# Mutations in an antibody Fv against a Thermoproteaceae redox protein

The target was a predicted redox protein, a regulator of disulfide bond formation, from Thermoproteaceae.

Target sequence: MEVYKTIKISGAHCLSPIELKRAIDEVPVGGILEVLTNDACARDDIPAWCRFTKNQLLSFEEVGDGWMRFLIRRTR

Starting Fv, numbered sequentially along each chain: VH: EVQLVESGAEVKKPGSSVKVSCKASGYTFSSSVIHWVRQAPGQGLEWMGGILTIFDLIYYAQKFQGRVTITADESTSTAYMELSSLRSEDTAVYYCARSHWSRHPAMGVWGQGTTVTVSS VL: QSALTQPASVSGSLGQSVTISCTGTSSDVGGYYGFSWYQQHPGKAPNLMIYEDKRPSGVSNRFSGSKSGNTASLTISGLQAEDEADYYCSSETDTQQQVFGGGTKLTVL

In silico complex, binder last:
């Protein structure tokens, strides 16, 4: 899968939906946003965000040292 | 800490509408789902709908679609539920409840309940 | 009828354990959004006791939650008189609908 945009979020506080919205808005419809993060809240926040905003969660994987990788397709 | 305070009891006639308010304090209103749950006398809990202001999204239970309107005012941290075309079977206690939108999506904080009595 | 099925009543003696079951389809049970359990005393608002297998702060460690297949369970150990109440399970569907079970009246003998 070809990634259009990658964002990296590090920190000890929970994910801001505003930051995700700004990132996905830069991705064309059908394009893929990659999110790399060690924020533990993202495990619940990103799937929920995708569900409510109707964006497609393509994959989730743990990539070591507390980091997670999400691939999100913009559908609208 | 976190509290939900509902408006006072209401007595209504069939065919009218009721609007119940739910004022939140002690948390970020935008990170919340405010749910509306009712309970008729001697009956169980029945979900009516919920609002997520962060996404400007409102979900209604299918049973209440078309009769219930849920709104929120972020500036006052208050959610509202309006039920129209009231019937005697709408006599119930109406609760608001709060969950986090993504983590612990269970209803961890409840209002005290608003008794609505519909009588002819 | 509710999409989540609970027994109408259960009973147990002081100091014993009881388990209340809640059964639904896989779309209503055990997905990402999980089961939750609420206790309600007469005239009071419901109170969250369990989300999945987690206890909120302030809830006694006598309460535990578990799931096997399509059935979630609430177990209350060391029964006390104050545990006598109605208990509801709940789950969120794929379309962000909340569903409640019909409730279980627990009687402490």
């Amino acid at each position: 899968m070809e990634v259009y945009k990658t964002i990296k979020i590090s920190g000890a506080h929970c994910l801001s939906p505003i930051e995700l919205k700004r990132a996905i808005d830069e991705v064309p419809v059908g394009g893929i946003l990659e999110v790399l993060t060690n924020d533990a809240c993202a495990r619940d926040d990103i799937p929920a965000w995708c569900r409510f905003t109707k964006n497609q969660l393509l994959s989730f994987e743990e990539v070591g040292d507390g980091w997670m990788r999400f691939l999100i397709r913009r559908t609208r | 800490e976190v509290q939900l305070v509902e408006s006072g009891a209401e007595v209504k006639k069939p065919g009218s509408s009721v609007k119940v308010s739910c004022k939140a304090s002690g948390y970020t209103f935008s990170s919340s789902v405010i749910h509306w749950v009712r309970q008729a006398p001697g009956q169980g809990l029945e979900w009516m709908g919920g609002i997520l202001t962060i996404f400007d999204l409102i979900y209604y239970a299918q049973k209440f679609q078309g009769r219930v309107t849920i709104t929120a005012d972020e500036s006052t941290s208050t959610a509202y539920m309006e039920l129209s075309s009231l019937r005697s079977e709408d006599t119930a206690v109406y609760y608001c409840a709060r969950s986090h939108w993504s983590r612990h999506p269970a209803m961890g904080v409840w209002g005290q309940g608003t008794t609505v009595t519909v009588s002819s | 009828q509710s999409a989540l099925t609970q027994p109408a009543s259960v009973s147990g003696s002081l100091g014993q354990s009881v388990t209340i079951s809640c059964t639904g389809t896989s779309s209503d049970v055990g997905g990402y959004y999980g089961f939750s359990w609420y206790q309600q005393h007469p005239g009071k608002a419901p109170n969250l006791m369990i989300y999945e297998d987690k206890r909120p702060s302030g809830v006694s460690n006598r309460f535990s939650g578990s799931k096997s297949g399509n059935t979630a369970s609430l177990t209350i150990s060391g029964l006390q008189a104050e545990d006598e109440a109605d208990y509801y399970c709940s789950s969120e569907t794929d379309t962000q609908q909340q569903v409640f079970g019909g409730g279980t009246k627990l009687t402490v003998l």

All structures and binding effects here were computed, so experiments might show something different.

(1) Light Y32G left predicted binding about the same. Light Tyr32, in CDR-L1, had only grazed target Arg51, and glycine made no lasting contact, so the ring seemed to contribute little. The starting design remained the running best.

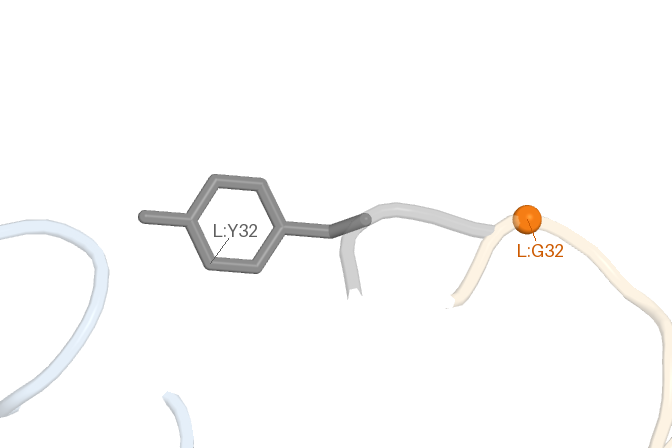
Light Y32G, with the old binder laid onto the new pose and no target residue near enough to draw; close-ups show old side chains in gray, new ones in orange and target residues in blue. In every panel, a dashed line is a polar contact in that particular model; the text follows the consensus of the predictions, so the two can differ.

(2) Heavy W101I + light Y32K gave a predicted loss and was set aside. Heavy Trp101, in CDR-H3, had rested against target Pro17, Asp45, Ala48, Trp49 and Phe52. The variant could not be placed reliably. Isoleucine probably could not cover the same surface as the broad indole, though a lysine near target Arg51 may also have been unfavorable.

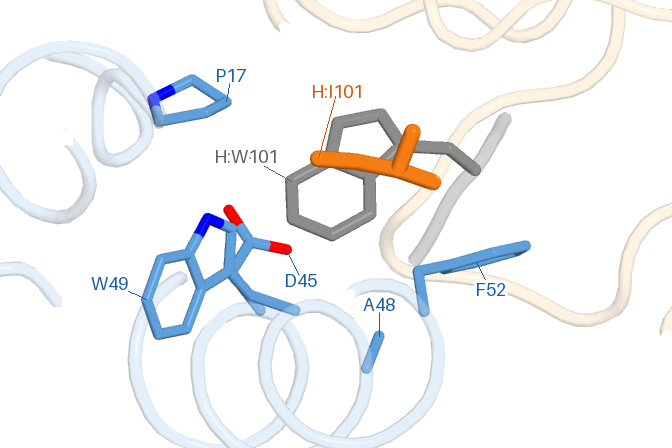
Heavy W101I with target Pro17, Asp45, Ala48, Trp49 and Phe52.

(3) With heavy Y59I + light Y33E, computed binding held about level, and the pair was not kept. Heavy Tyr59, in CDR-H2, had packed against target Phe52, which isoleucine only brushed. Light Tyr33 had hydrogen-bonded to target Arg51, whereas glutamate found no stable partner despite its complementary charge. The contacts did not explain why these losses were tolerated.

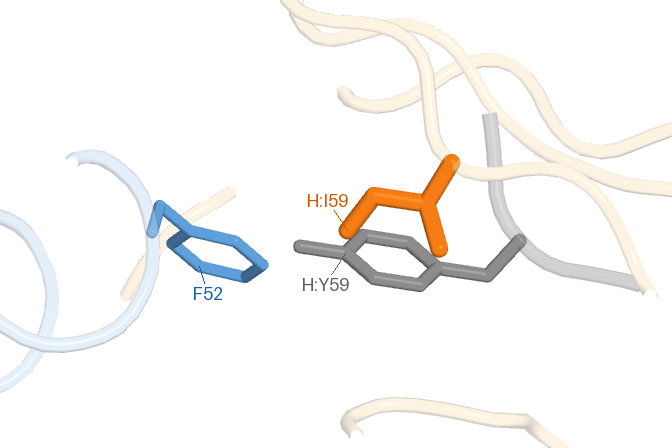
Heavy Y59I beside target Phe52.

(4) Heavy L57D + light Y33F was predicted to weaken binding and was dropped. No dependable structure emerged, but either mutation could have contributed. Aspartate put a charge where heavy Leu57 had met the nonpolar ring of target Phe52, and phenylalanine lacked the hydroxyl that presumably bonded light Tyr33 to target Arg51.

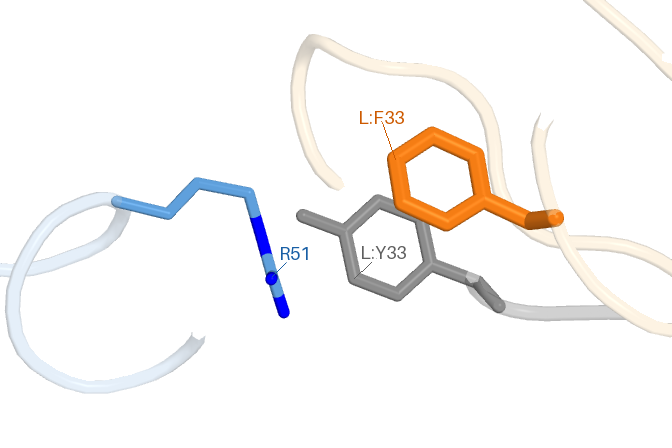
Light Y33F near target Arg51, with the variant laid onto the earlier design's pose.

(5) Heavy F55L produced a predicted gain and became the running best. In CDR-H2, heavy Phe55 had touched target Pro17 and Trp49, while leucine lay against target Pro17, Ile18 and Lys21. Elsewhere, heavy Val33 reached target Phe52, heavy Leu57 reached target Thr53, and light Gln96 hydrogen-bonded to the backbone of target Arg51. Packing was lost between heavy Trp101 and target Phe52, and between light Tyr33 and target Arg51. The smaller hydrophobic side chain may have let the loops settle into a better overall fit.

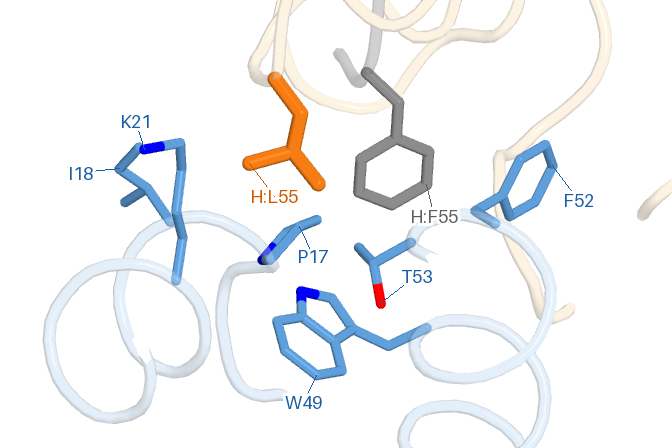
Heavy F55L among target Pro17, Ile18, Lys21, Trp49, Phe52 and Thr53.

(6) The predicted effect of heavy Y59E + heavy W101I was negative, so the running best stood. Heavy Tyr59 had packed against target Phe52 and hydrogen-bonded to its backbone; glutamate instead formed a salt bridge with target Lys54. Heavy Ile101 touched target Ala48 and Phe52 but missed target Pro17, Asp45 and Trp49, which tryptophan had covered. The new charge pair apparently did not make up for what the two aromatic residues had supplied.

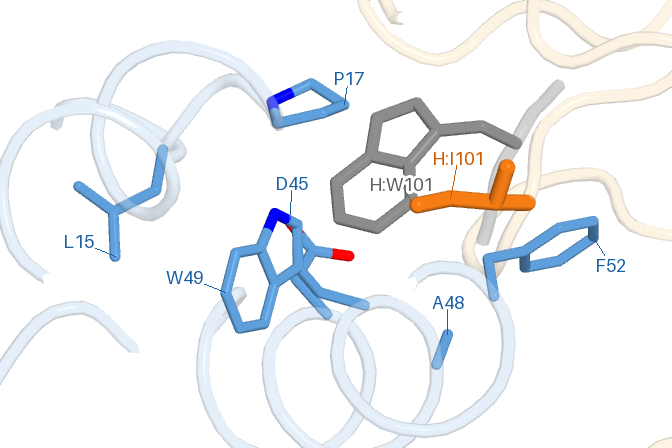
Heavy W101I with target Leu15, Pro17, Asp45, Ala48, Trp49 and Phe52.

(7) Heavy L52K + heavy R103F brought a large predicted loss and was discarded. Heavy Leu52 had contacted target Phe52, while heavy Arg103 had lain along target Cys14 and Cys41 and formed a salt bridge with target Asp45. The new arrangement was uncertain, but adding a charge beside an aromatic ring and removing one from an acidic patch were both plausible costs.

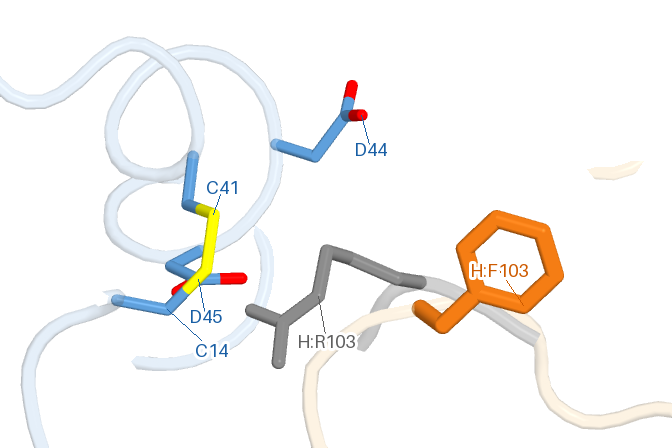
Heavy R103F with target Cys14, Cys41, Asp44 and Asp45, the variant laid onto the earlier design's pose.

(8) Computed binding went down with heavy L55I, and leucine stayed. Isoleucine kept the contacts with target Pro17 and Lys21 but lost target Ile18, although heavy Trp101 regained target Phe52. Since leucine and isoleucine are isomers, shape was the likely cause: branching next to the backbone may have suited this site less well.

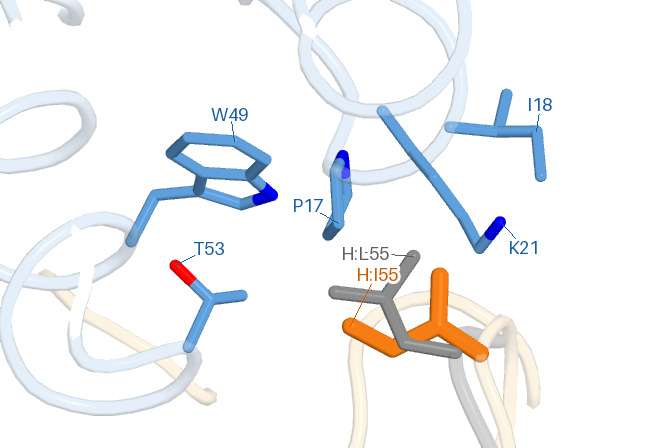
Heavy L55I among target Pro17, Ile18, Lys21, Trp49 and Thr53.

(9) Heavy L55W + heavy S102D was predicted to weaken binding greatly and was not retained. The complex could not be modelled with confidence. Tryptophan may have been too bulky for the place heavy Leu55 had occupied against target Pro17, Ile18 and Lys21. In CDR-H3, heavy Ser102 had hydrogen-bonded to target Asp45, which another aspartate would be expected to repel.

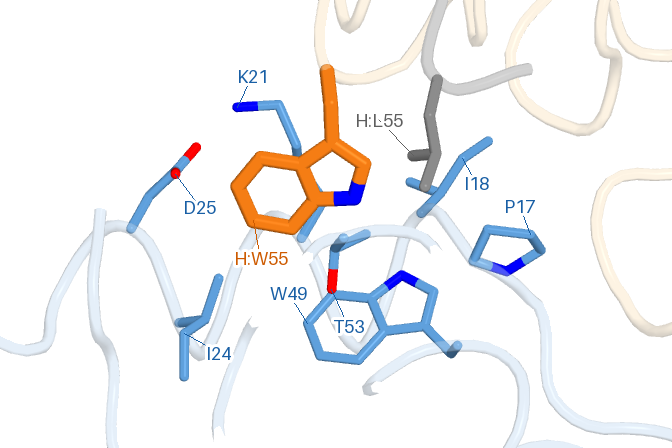
Heavy L55W with target Pro17, Ile18, Lys21, Ile24, Asp25, Trp49 and Thr53.

(10) Heavy V33I + heavy L52I was predicted to strengthen binding, and both mutations joined heavy F55L in the running best. These positions, in CDR-H1 and CDR-H2, touched target Phe52 before and after. Heavy Leu55 now met that ring too, and heavy Ser102 and Arg103 packed against target Asp44. In exchange, heavy Ile54 and Leu55 left target Ile18, and heavy Arg103 left target Cys14. Together, the isoleucines may have formed a snugger pocket around target Phe52.

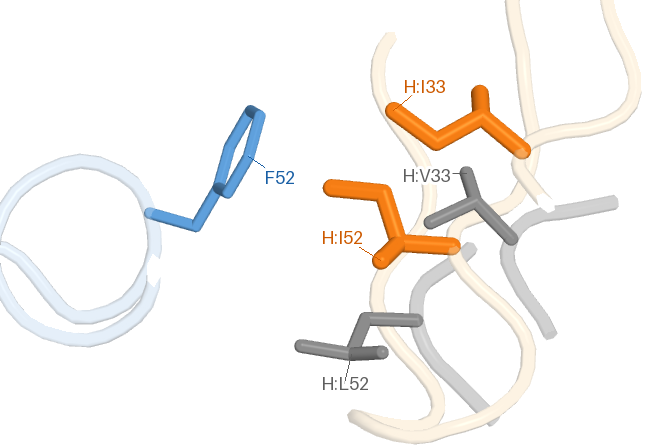
Heavy V33I + heavy L52I beside target Phe52.

(11) Heavy I52L + light Q96P led to a predicted loss and was rejected. Both new residues still touched target Phe52, but proline in CDR-L3 could not make the hydrogen bond that light Gln96 had formed with target Lys54. Heavy Leu55 also shifted from target Phe52 to target Ile18 and Lys21, and heavy Ser102 lost target Asp44. Either the missing bond or the altered packing could have been responsible.

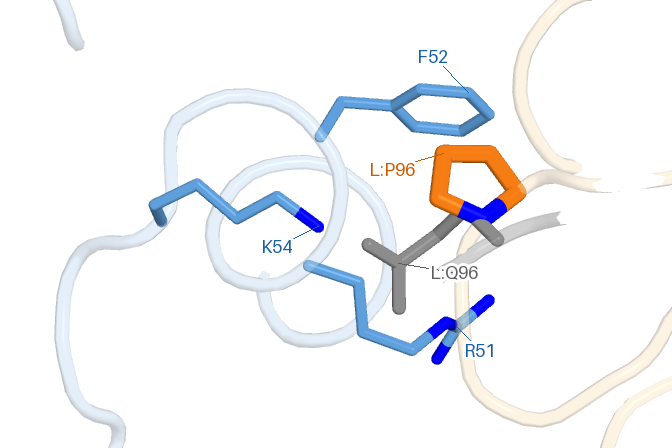
Light Q96P with target Arg51, Phe52 and Lys54.

(12) With heavy Y59Q + heavy W101A, computed binding fell steeply, leaving the running best unchanged. Heavy Tyr59 had engaged target Phe52 through packing and a backbone hydrogen bond, and heavy Trp101 had covered target Asp45, Ala48 and Trp49. No trustworthy pose was obtained, but alanine's methyl group would probably have left much of that helical surface bare.

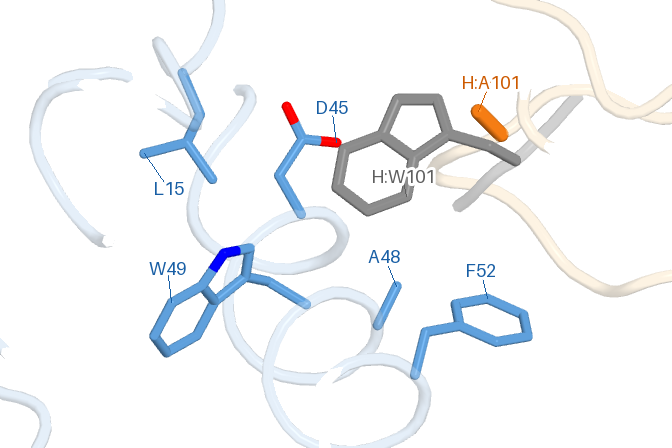
Heavy W101A with target Leu15, Asp45, Ala48, Trp49 and Phe52, the variant laid onto the earlier design's pose.

(13) The predicted effect of heavy Y59I + light Y32G was positive, and the pair entered the running best. Heavy Ile59 still packed against target Phe52, without tyrosine's bond to the backbone, and light Gly32 gave up tyrosine's contact with target Arg51. Meanwhile, heavy Trp101 regained target Phe52, perhaps improving the packing around that ring. Neither mutation had brought a predicted gain in variants 1 and 3, which suggested a dependence on their pairing or on the mutations already present.

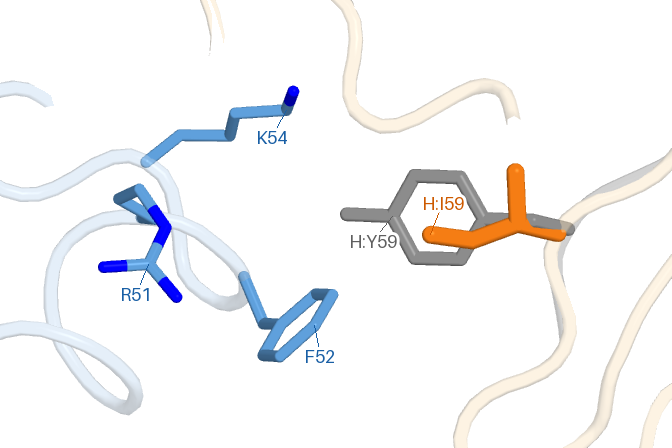
Heavy Y59I with target Arg51, Phe52 and Lys54.

(14) Heavy I52L caused a large predicted loss, so isoleucine was kept. Leucine still touched target Phe52, but heavy Leu55 and Trp101 both lost that ring, and heavy Ser102 lost target Asp44. As in variant 11, heavy Leu55 turned to target Ile18 and Lys21. This single mutation isolated the value of heavy Ile52, whose shape appeared to help its neighbors gather around target Phe52.

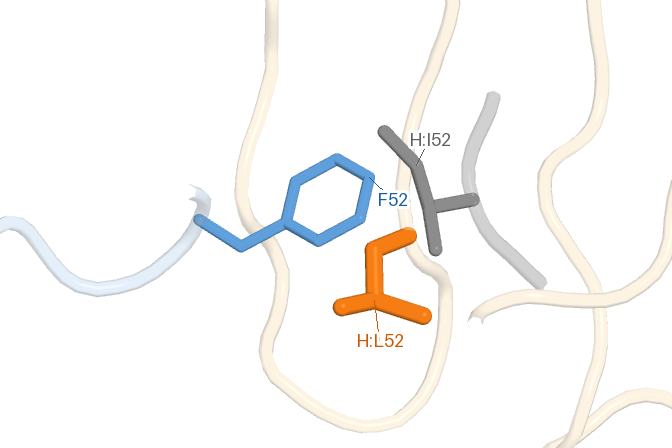
Heavy I52L beside target Phe52.

(15) Heavy L57T + light Q96Y had a strongly negative predicted effect and was set aside. Threonine, shorter and more polar than heavy Leu57, no longer reached target Phe52. Light Gln96 had contacted target Phe52 and Lys54, whereas tyrosine lay against target Arg51 and bonded to its backbone. Heavy Trp101 also left target Phe52, so a looser enclosure of that ring was a likely cause.

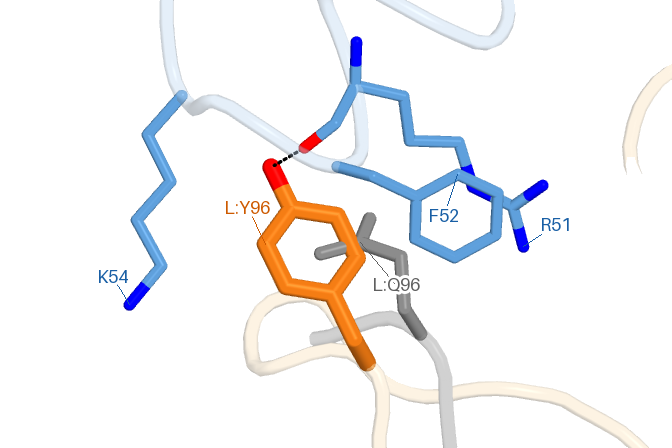
Light Q96Y with target Arg51, Phe52 and Lys54.

(16) Heavy I52E + heavy S102W sent computed binding sharply down and was dropped. The variant's position on the target was unresolved. Glutamate introduced a charge where heavy Ile52 had met target Phe52, and tryptophan may have crowded target Asp44 and Asp45, where the small heavy Ser102 had fitted and made a hydrogen bond.

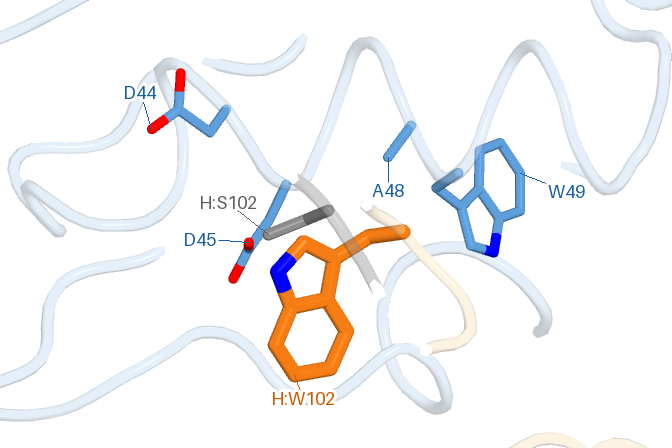
Heavy S102W with target Asp44, Asp45, Ala48 and Trp49.

(17) Heavy L57M + heavy W101Y gave a large predicted loss and was not carried forward. Methionine preserved leucine's contact with target Phe52. Heavy Tyr101, however, kept only target Ala48, losing target Asp45, Trp49 and Phe52, and heavy Arg103 no longer packed against target Asp44. This suggested that even another aromatic residue could not replace the indole, although the methionine may have shared the cost.

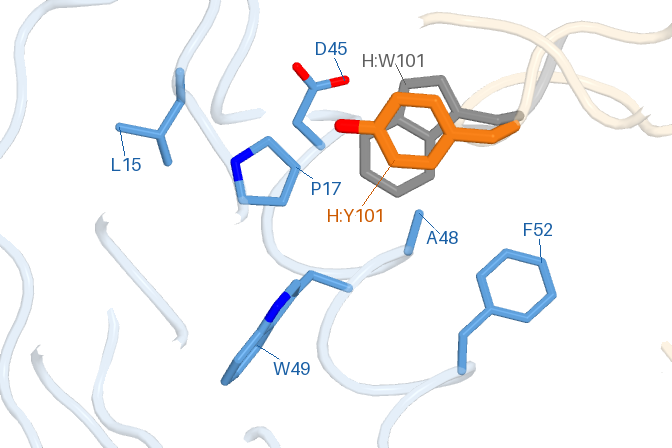
Heavy W101Y with target Leu15, Pro17, Asp45, Ala48, Trp49 and Phe52.

The best design overall was variant 13, carrying heavy V33I + L52I + F55L + Y59I and light Y32G. It showed a large predicted gain over the start, and its interface was modelled with moderate confidence.

Final Fv: VH: EVQLVESGAEVKKPGSSVKVSCKASGYTFSSSIIHWVRQAPGQGLEWMGGIITILDLIIYAQKFQGRVTITADESTSTAYMELSSLRSEDTAVYYCARSHWSRHPAMGVWGQGTTVTVSS VL: QSALTQPASVSGSLGQSVTISCTGTSSDVGGGYGFSWYQQHPGKAPNLMIYEDKRPSGVSNRFSGSKSGNTASLTISGLQAEDEADYYCSSETDTQQQVFGGGTKLTVL

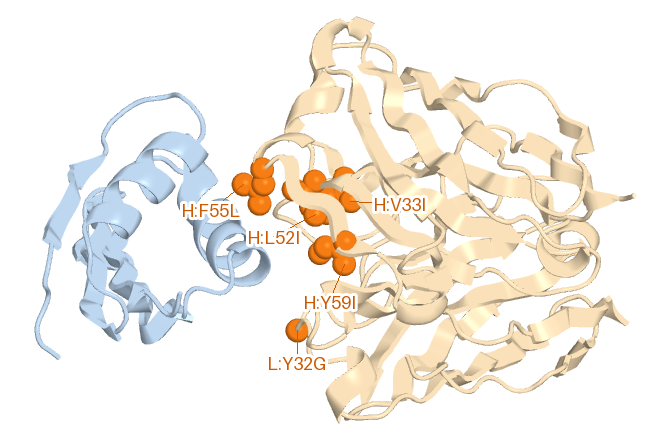
The final complex, with the target in pale blue, the binder in pale orange and side chains that differ from the start as orange spheres.

The predictions favored a binder that enclosed target Phe52 with heavy Ile33, Ile52, Leu55, Leu57, Ile59 and Trp101, joined by light Gln96. Shape mattered within this mostly nonpolar pocket: single mutations favored isoleucine over leucine at heavy position 52, but leucine over isoleucine or phenylalanine at heavy position 55. Heavy Ile54 and Leu55 covered target Pro17, while heavy Trp101 also spanned target Asp45, Ala48 and Trp49.

Around this core, the favored design met charged residues with polar partners. Heavy Ser102 hydrogen-bonded to target Asp45, and heavy Arg103 formed a salt bridge with target Asp44. Light Tyr33 and Glu92 held target Arg51, and light Gln96 bonded to target Lys54. Light position 32 needed no side chain.

The predictions argued against replacing heavy Trp101, heavy Arg103 or light Gln96, placing charged or polar residues at heavy positions 52 and 57, adding bulk at heavy positions 55 and 102, or facing target Asp45 with an acid. These cautions came from paired mutations, so the share of each in the predicted losses remained uncertain.